User: A leucine on one helix of my target, a putative tail terminator protein from Lokivirus, lies beneath several side chains of a 64-residue minibinder.

Target sequence: MTTNYIAARDSIFGLIKEAASHFDYIPHIEYPMIVNKKKPDASKIWLRASTQIVTEEQSALSTCEQSDGKKLYTTYGLAIIEFYIPRSEPNGTLALMWATQLRNAFRNASSNDGVIYRKARINDGIEPEEQFFRVNVVANFEFDEVK

Starting binder: MLEEALEELVRLYRERVSNPADVEGMRRLFEMMVRENRDGSREAKEQTIEDMRELIRILLRMKQ

Structure prediction before any mutation:
């Protein structure tokens, strides 16, 4: 099944939202291109979700002669969920439990909407800020598009 | 295999942290991971053990 970046991004954010709906409580999650009128509570765990395109490659097995001049492209990208964990948090295991649940949501996701996930993992975040400990859930994603 | 790894990792973590609530939180996280992979392949179980080891490294850094 083929798709496009907007639909793929919506699928990715939908997966994150569905997984987060099972957390002990739903944290504030920032998504790109949405103006947030309130700042996240710095005393609580909060999340930032984003996608990043890494590359787009035309298929070597493209059937462009049969596709009305359109070509098959595969987009490869990263879904990134940044955890901001207050250093005042007495027990960081809640954040890591949520991170594990998100990682597993990507590992267990179906490809019925054309988005395939790979290499879902938890990484240490870069910590330039003293208020927060940082952890990231990262998943590679890919999808095919005819264009 | 997974249960034995869990108990060993809990023992090692308990030696590094003094707060019982931290140890209990870590145990709950690892018990979830063990339950999810108890019926998995050997490779899935080995990956789960490596995942648990990495999570301990992250947890210990949060204490710094």
């Amino acid at each position: 099944m083929t798709t496009n970046y907007i639909a793929a991004r919506d699928s990715i954010f939908g997966l994150i939202k569905e997984a987060a709906s099972h957390f002990d409580y739903i944290p504030h999650i920032e998504y790109p291109m949405i103006v947030n009128k309130k700042k996240p509570d710095a005393s609580k765990i909060w999340l930032r979700a984003s996608t990043q395109i890494v590359t787009e490659e035309q298929s070597a097995l493209s059937t462009c002669e049969q596709s009305d001049g359109k070509k098959l492209y595969t987009t490869y990208g990263l879904a990134i969920i940044e955890f901001y964990i207050p250093r005042s948090e007495p027990n960081g295991t809640l954040a890591l439990m949520w991170a594990t649940q998100l990682r597993n949501a990507f590992r267990n996701a179906s490809s019925n909407d054309g988005v395939i996930y790979r290499k879902a993992r938890i990484n240490d975040g870069i910590e330039p800020e003293e208020q927060f400990f940082r952890v990231n859930v990262v998943a590679n994603f890919e999808f095919d598009e005819v264009k | 295999m997974l249960e034995e790894a869990l108990e060993e990792l809990v023992r090692l973590y308990r030696e590094r942290v003094s707060n019982p609530a931290d140890v209990e939180g870590m145990r709950r996280l690892f018990e979830m991971m063990v339950r999810e992979n108890r019926d998995g392949s050997r490779e899935a179980k080995e990956q789960t053990i490596e995942d648990m080891r990495e999570l301990i490294r992250i947890l210990l850094r949060m204490k710094q």

How do the two meet?

Model: That leucine is the target's Leu96, covered by binder residues Leu29 from helix 2 and Leu55, Ile58, Leu59 and Met62 from helix 3. Beside this nonpolar patch, the binder forms salt bridges with the target's Arg103, Arg107 and Asp124. All structures and binding effects described here are computed predictions, not measurements.

User: What happens with the binder replacements Asp22Asn and Ile58Leu?

Model: Asp22, in helix 2, grazes the target's Pro90, Asn91 and Thr93, while Ile58 rests on its Leu96. The mutant scores below the starting design, which remains the baseline, the best design so far. No reliable binding pose emerges. Side-chain shape may matter at position 58, but the two replacements cannot be separated.

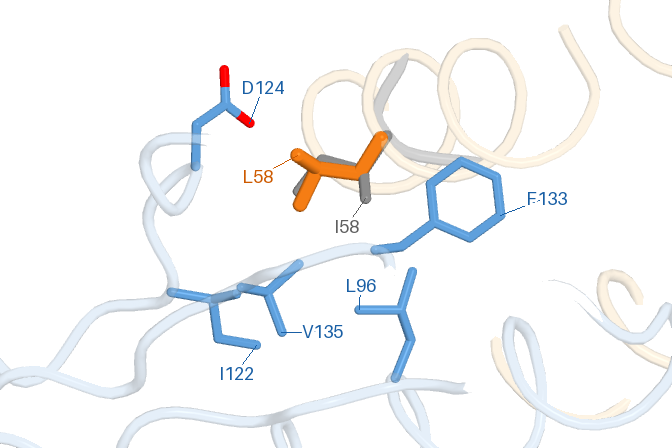
Ile58Leu near target Leu96, Ile122 and Phe133, with the old side chain gray, the new one orange and target residues blue. Each close-up shows one of several predicted models, with close polar atoms joined by dashes; the text counts only contacts that most of the models share.

User: How about Ile58Asn with Met62Val?

Model: Both original residues touch target Leu96, and Met62 also reaches its Gly92 and Phe133. Predicted affinity decreases sharply. The mutant's placement is uncertain, but a polar asparagine and a shorter valine would plausibly cover this greasy surface poorly.

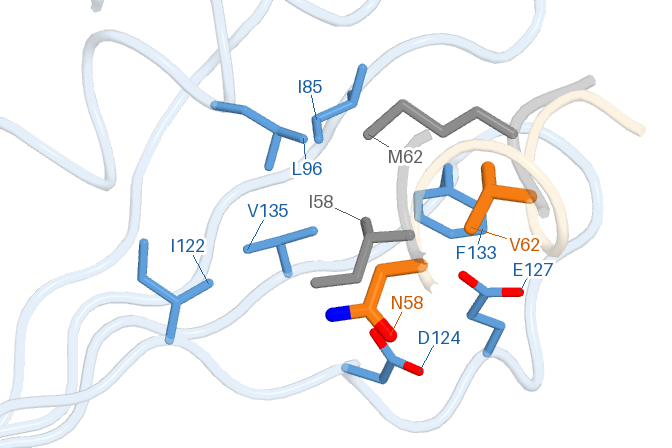
Ile58Asn and Met62Val, overlaid on the baseline pose, near target Ile85, Leu96 and Phe133.

User: And Asp22Ile with Arg61Asn?

Model: Asp22 makes only glancing contact, whereas Arg61, in helix 3, lies against target Phe133 and forms a salt bridge with target Asp124. This mutant scores far below the baseline, without a dependable pose. Asparagine is short and neutral, so losing the charge pair is a likely cause.

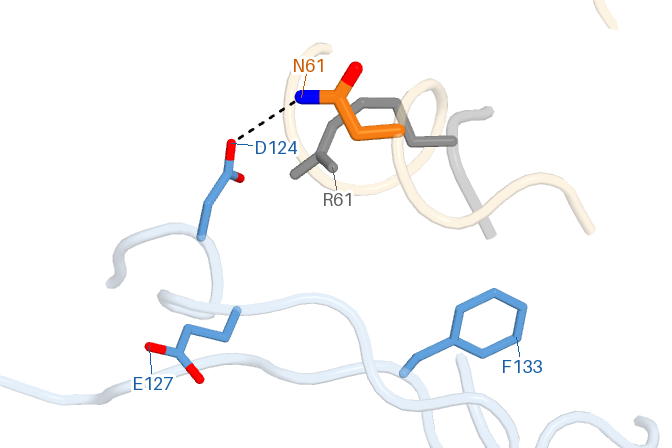
Arg61Asn beside target Asp124, Glu127 and Phe133.

User: What do Gly25Tyr and Arg61Leu do?

Model: Gly25, in helix 2, skims the target's Asn91 and Thr93, and Arg61 pairs with its Asp124. The combination is predicted to be severely damaging. With the geometry unresolved, I can only infer why: leucine cannot form the salt bridge, and tyrosine may crowd a spot that held no side chain.

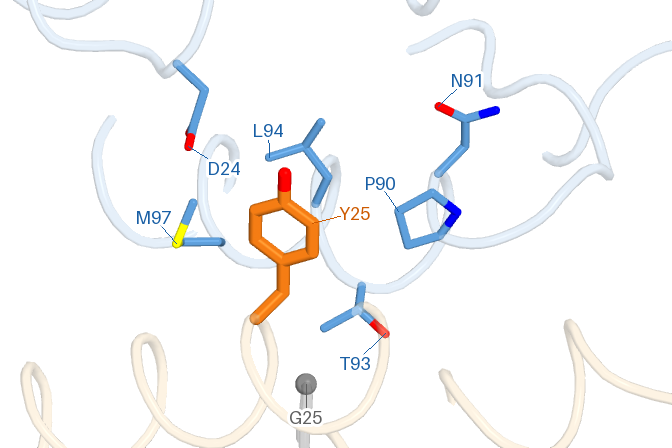
Gly25Tyr near target Asn91, Thr93 and Met97.

User: What about Leu55Trp plus Ile58Thr?

Model: Leu55 and Ile58 sit about a helical turn apart, both against target Leu96. Predicted affinity is lower, and the new contacts cannot be trusted. Tryptophan may be too bulky here, while threonine offers less nonpolar surface than isoleucine.

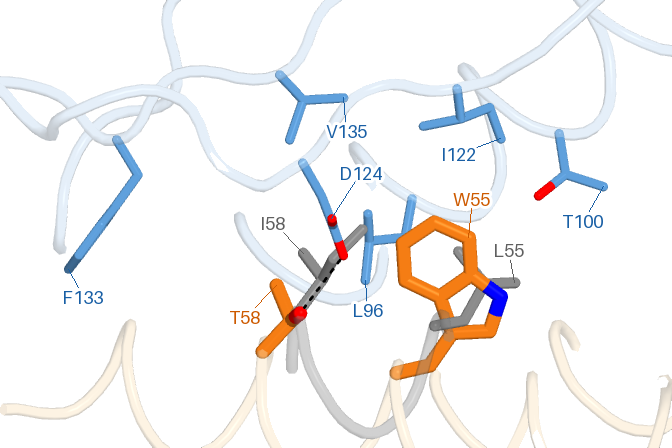
Leu55Trp and Ile58Thr around target Leu96, Thr100 and Ile122.

User: Suppose the replacements are Glu36His and Met62Lys?

Model: Glu36, in helix 2, hydrogen-bonds to the target's Asn104, and Met62 nestles among its Gly92, Leu96 and Phe133. Predicted affinity is much lower, with no clear docking arrangement. Burying lysine's charge among nonpolar groups is probably costly, and histidine may not preserve the hydrogen bond.

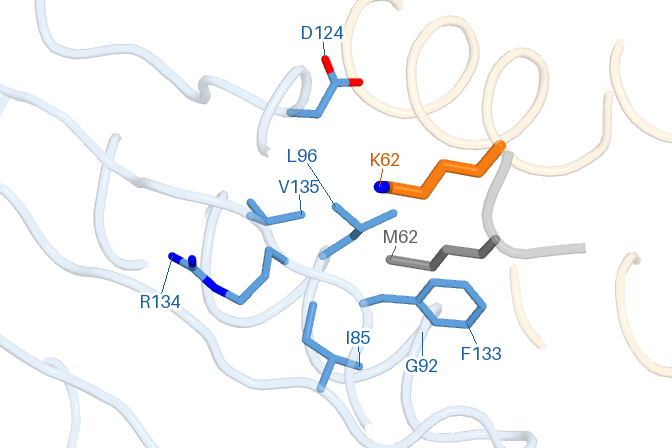
Met62Lys beside target Gly92, Leu96 and Phe133.

User: How does Leu29Gln with Ile58Trp fare?

Model: Leu29 covers the target's Leu96 and Met97, and Ile58 meets the same leucine from the neighboring helix. The mutant scores far below the baseline and cannot be placed reliably. Added polarity on one side and bulk on the other could both disturb the central packing.

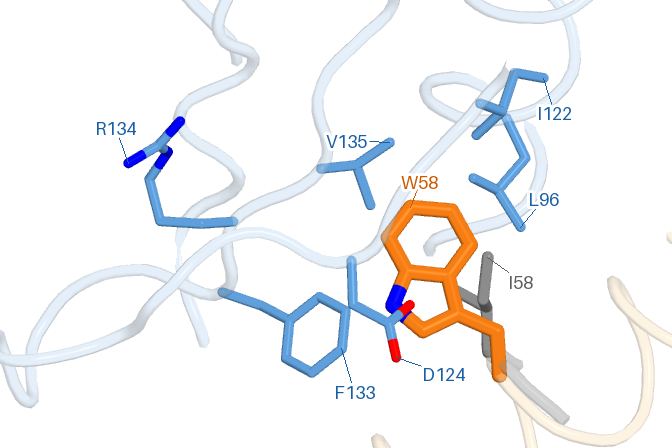
Ile58Trp, overlaid on the baseline pose, near target Leu96, Ile122 and Phe133.

User: And Asp22Glu together with Met32Leu?

Model: Asp22 sits at the fringe of the interface, while Met32, in helix 2, lies across the target's Met97, Thr100 and Gln101. Predicted affinity decreases greatly. Both replacements are chemically conservative, and there is no trustworthy pose to explain so large a loss.

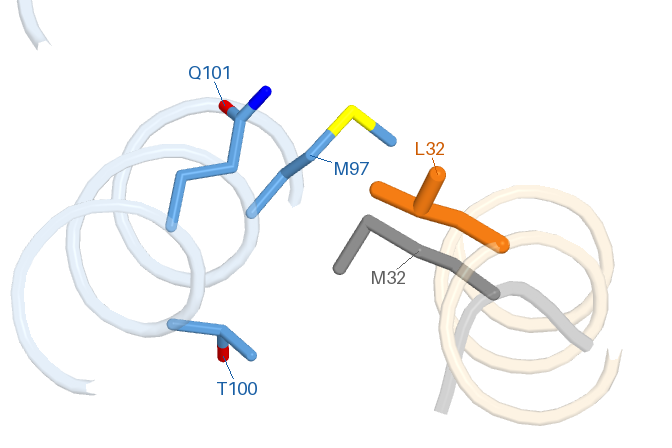
Met32Leu beside target Met97, Thr100 and Gln101.

User: What comes of Met26Leu and Met62Gln?

Model: Met26, in helix 2, just brushes the target's Thr93, and Met62 contacts its Gly92, Leu96 and Phe133. The pair is predicted to be damaging and leaves the binding mode uncertain. Glutamine has roughly methionine's length, but its polar amide probably suits those neighbors less well.

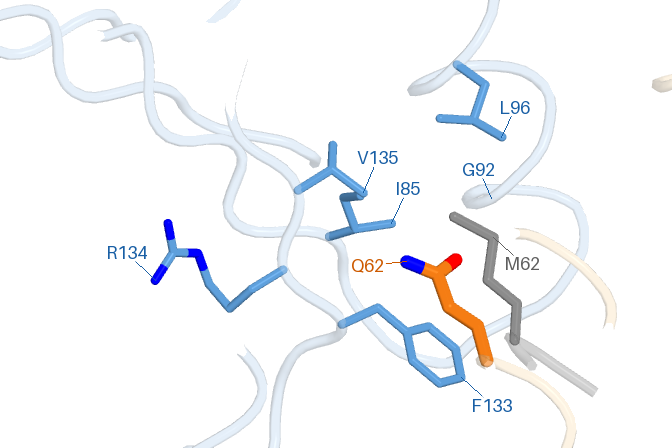
Met62Gln near target Gly92, Leu96 and Phe133.

User: What about Asp22Leu and Arg61Val?

Model: Asp22 lightly touches the target around its Asn91, and Arg61 bridges to its Asp124. This mutant scores far below the baseline, which is still the starting design. No convincing pose appears. Asparagine, leucine and valine at position 61 all accompany large losses, suggesting that arginine matters, although it is never replaced alone.

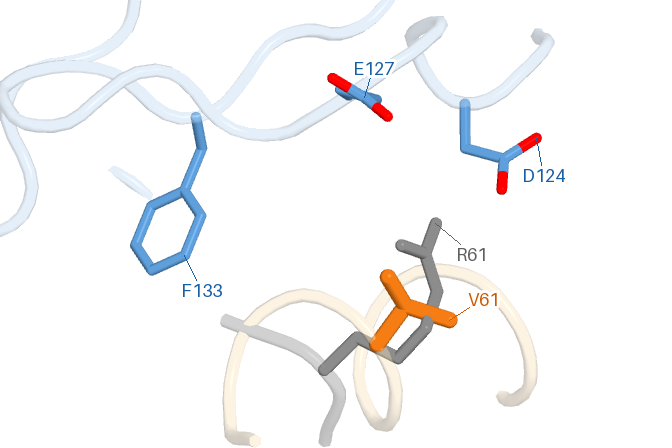
Arg61Val beside target Asp124, Glu127 and Phe133.

User: How do Asn19Ser and Asp51Glu compare?

Model: Asn19 is a loop residue with no stable target contact. Asp51, in helix 3, leans on the target's Arg103 and forms salt bridges with both it and Arg107. Predicted affinity increases, and this mutant becomes the baseline. Glu51 keeps both bridges, while binder Ile58 gains contact with target Asp124, and binder Leu59 with target Gly92. The longer acid may let helix 3 settle more comfortably, though the serine could also contribute.

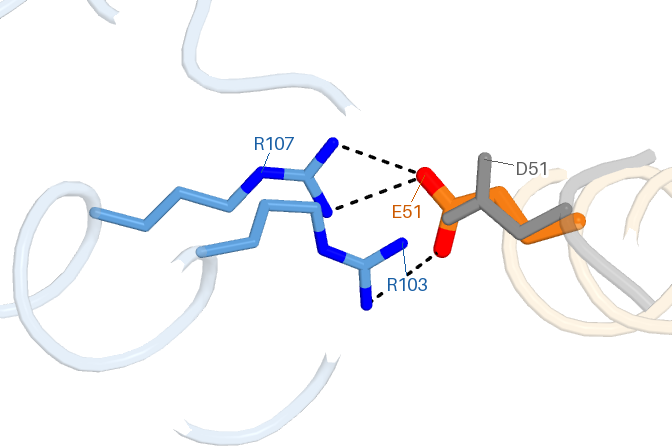
Asp51Glu facing target Arg103 and Arg107.

User: What happens with Ser18Leu and Ala21Arg?

Model: Neither Ser18 in the loop nor Ala21 in helix 2 consistently touches the target. The mutant scores above the baseline, so both replacements carry forward. Arg21 now lies against the target's Pro90 and Asn91, and binder Met26 settles onto target Thr93 and Leu96, although Leu59 loses target Gly92. Arginine's reach probably extends the interface. Leu18 makes no lasting contact, but an indirect effect is possible.

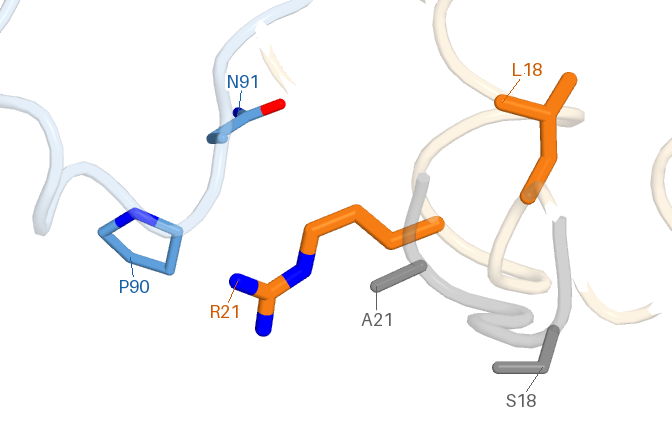
Ala21Arg and Ser18Leu, shown with target Pro90 and Asn91.

User: And Glu51Leu with Leu55Ile?

Model: Glu51 pairs with the target's Arg103 and Arg107, and Leu55 sits on its Leu96. Predicted affinity is far lower, so the baseline stays. Leu51 touches target Arg103 and Ile122 but cannot form salt bridges, while Ile55 still meets Leu96. The binder's Asn37 and Gln47 gain hydrogen bonds to Arg107, yet its Met32, Leu59 and Met62 each lose some packing. Removing the acid beside two arginines seems the likeliest cause.

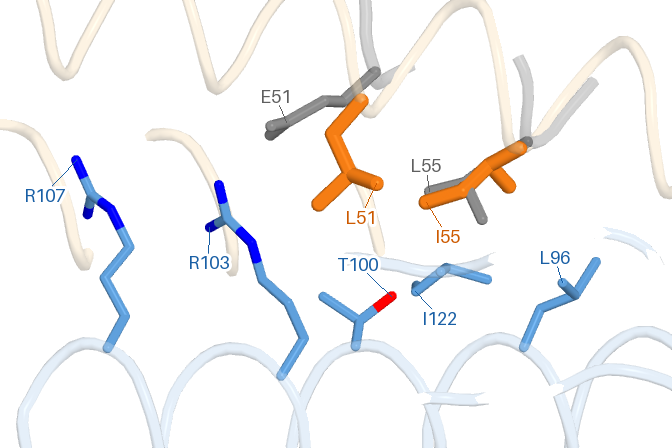
Glu51Leu and Leu55Ile near target Leu96, Arg103 and Arg107.

User: What do Ala5Leu and Pro20Ala do?

Model: Ala5, in helix 1, and Pro20, at the start of helix 2, have no persistent contact with the target. The pair is predicted to be advantageous and joins the baseline. Neither new residue engages the target, and binder Met26 loses its contact with target Leu96, so the contacts do not explain the gain. An effect on the binder's own fold is conceivable.

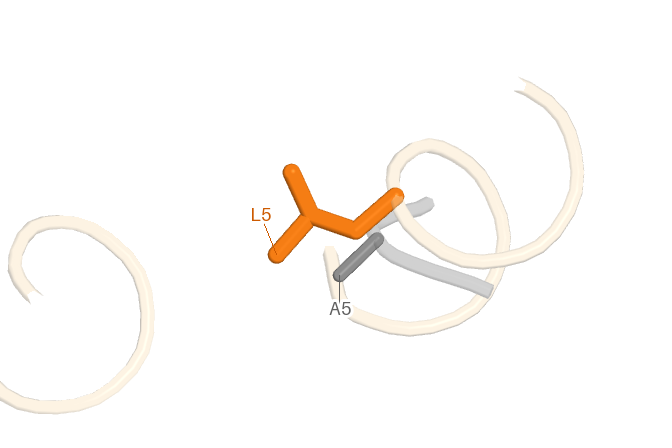
Ala5Leu, with no target residue near enough to be drawn.

User: How about Glu51Asp and Leu55Asn?

Model: Glu51 holds the two target arginines, and Leu55 covers target Leu96. Predicted affinity decreases, and neither replacement is kept. Asp51 retains both salt bridges, but Asn55 only grazes the target's Leu96, Thr100 and Ile122. Target Glu89 loses a hydrogen bond from binder Ser19, along with a close approach by the like-charged Asp22. Thinner nonpolar packing is a plausible cause, and the shorter acid may add to it.

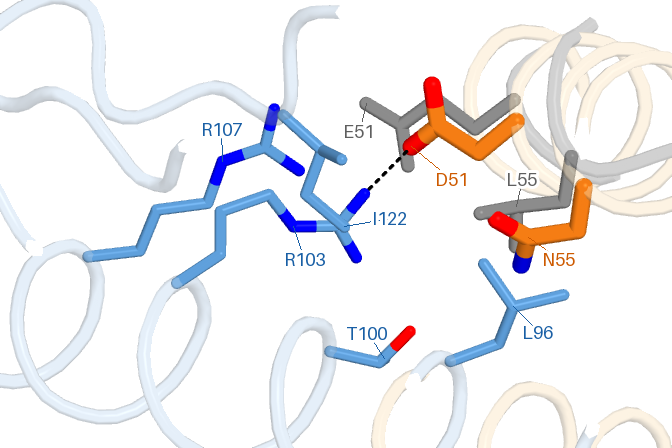
Glu51Asp and Leu55Asn near target Leu96, Thr100, Arg103 and Arg107.

User: What about Met32Phe with Lys63Thr?

Model: In this baseline, Met32 touches target Thr100, and Lys63, in helix 3, forms a salt bridge with target Glu89. Predicted affinity is essentially unchanged, and the baseline stays. Phe32 spreads over the target's Met97, Thr100 and Gln101, while binder Leu55 and Met62 reach target Ile122 and Ile85, respectively. However, Thr63 makes no stable contact, binder Ser19 and Asp22 no longer meet Glu89, and Ile58 comes off target Leu96. The gains and losses may cancel.

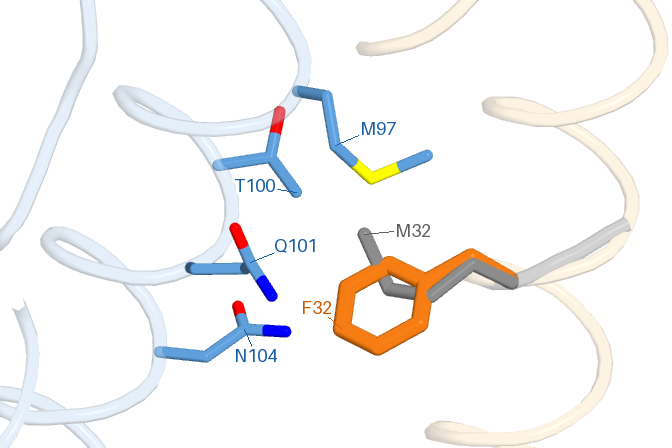
Met32Phe beside target Met97, Thr100, Gln101 and Asn104.

User: Which design is best overall?

Model: It is the mutant carrying Ala5Leu, Ser18Leu, Asn19Ser, Pro20Ala, Ala21Arg and Asp51Glu. Its predicted affinity is far higher than the starting design's, and its interface is modelled with confidence.

Final binder: MLEELLEELVRLYRERVLSARDVEGMRRLFEMMVRENRDGSREAKEQTIEEMRELIRILLRMKQ

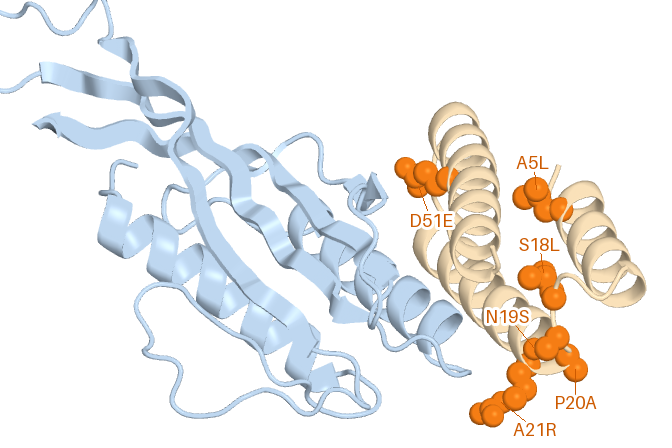
The final complex, with the target pale blue, the binder pale orange and side chains that differ from the start as orange spheres.

User: So what does this target want from a binder?

Model: The predictions favor a nonpolar center flanked by complementary charges. Binder Leu29, Leu55, Ile58 and Met62 surround target Leu96, with Met62 also reaching target Phe133. Binder Met26 and Leu59 cover target Thr93, and Met32 and Met33 cover target Thr100. Medium-sized nonpolar side chains suit these positions, though phenylalanine at 32 is predicted to be tolerated alongside Lys63Thr.

At the edges, the predictions favor an acid at binder position 51, probably glutamate, facing target Arg103 and Arg107, and arginine at 61 facing target Asp124. Binder Ser19 and Lys63 supply polar partners for target Glu89. Positions 18 to 21 appear open to change, although Arg21's contacts do not persist in the final model. Binder Asp22 and Glu54 remain near like charges, target Glu89 and Asp124, with no evidence here that replacing them helps.

Because replacements come in pairs, each single preference is an inference. With that limit, the predictions favor avoiding polar or oversized residues around target Leu96, keeping the charges at binder positions 51 and 61, and treating even conservative replacements in the packed center with caution.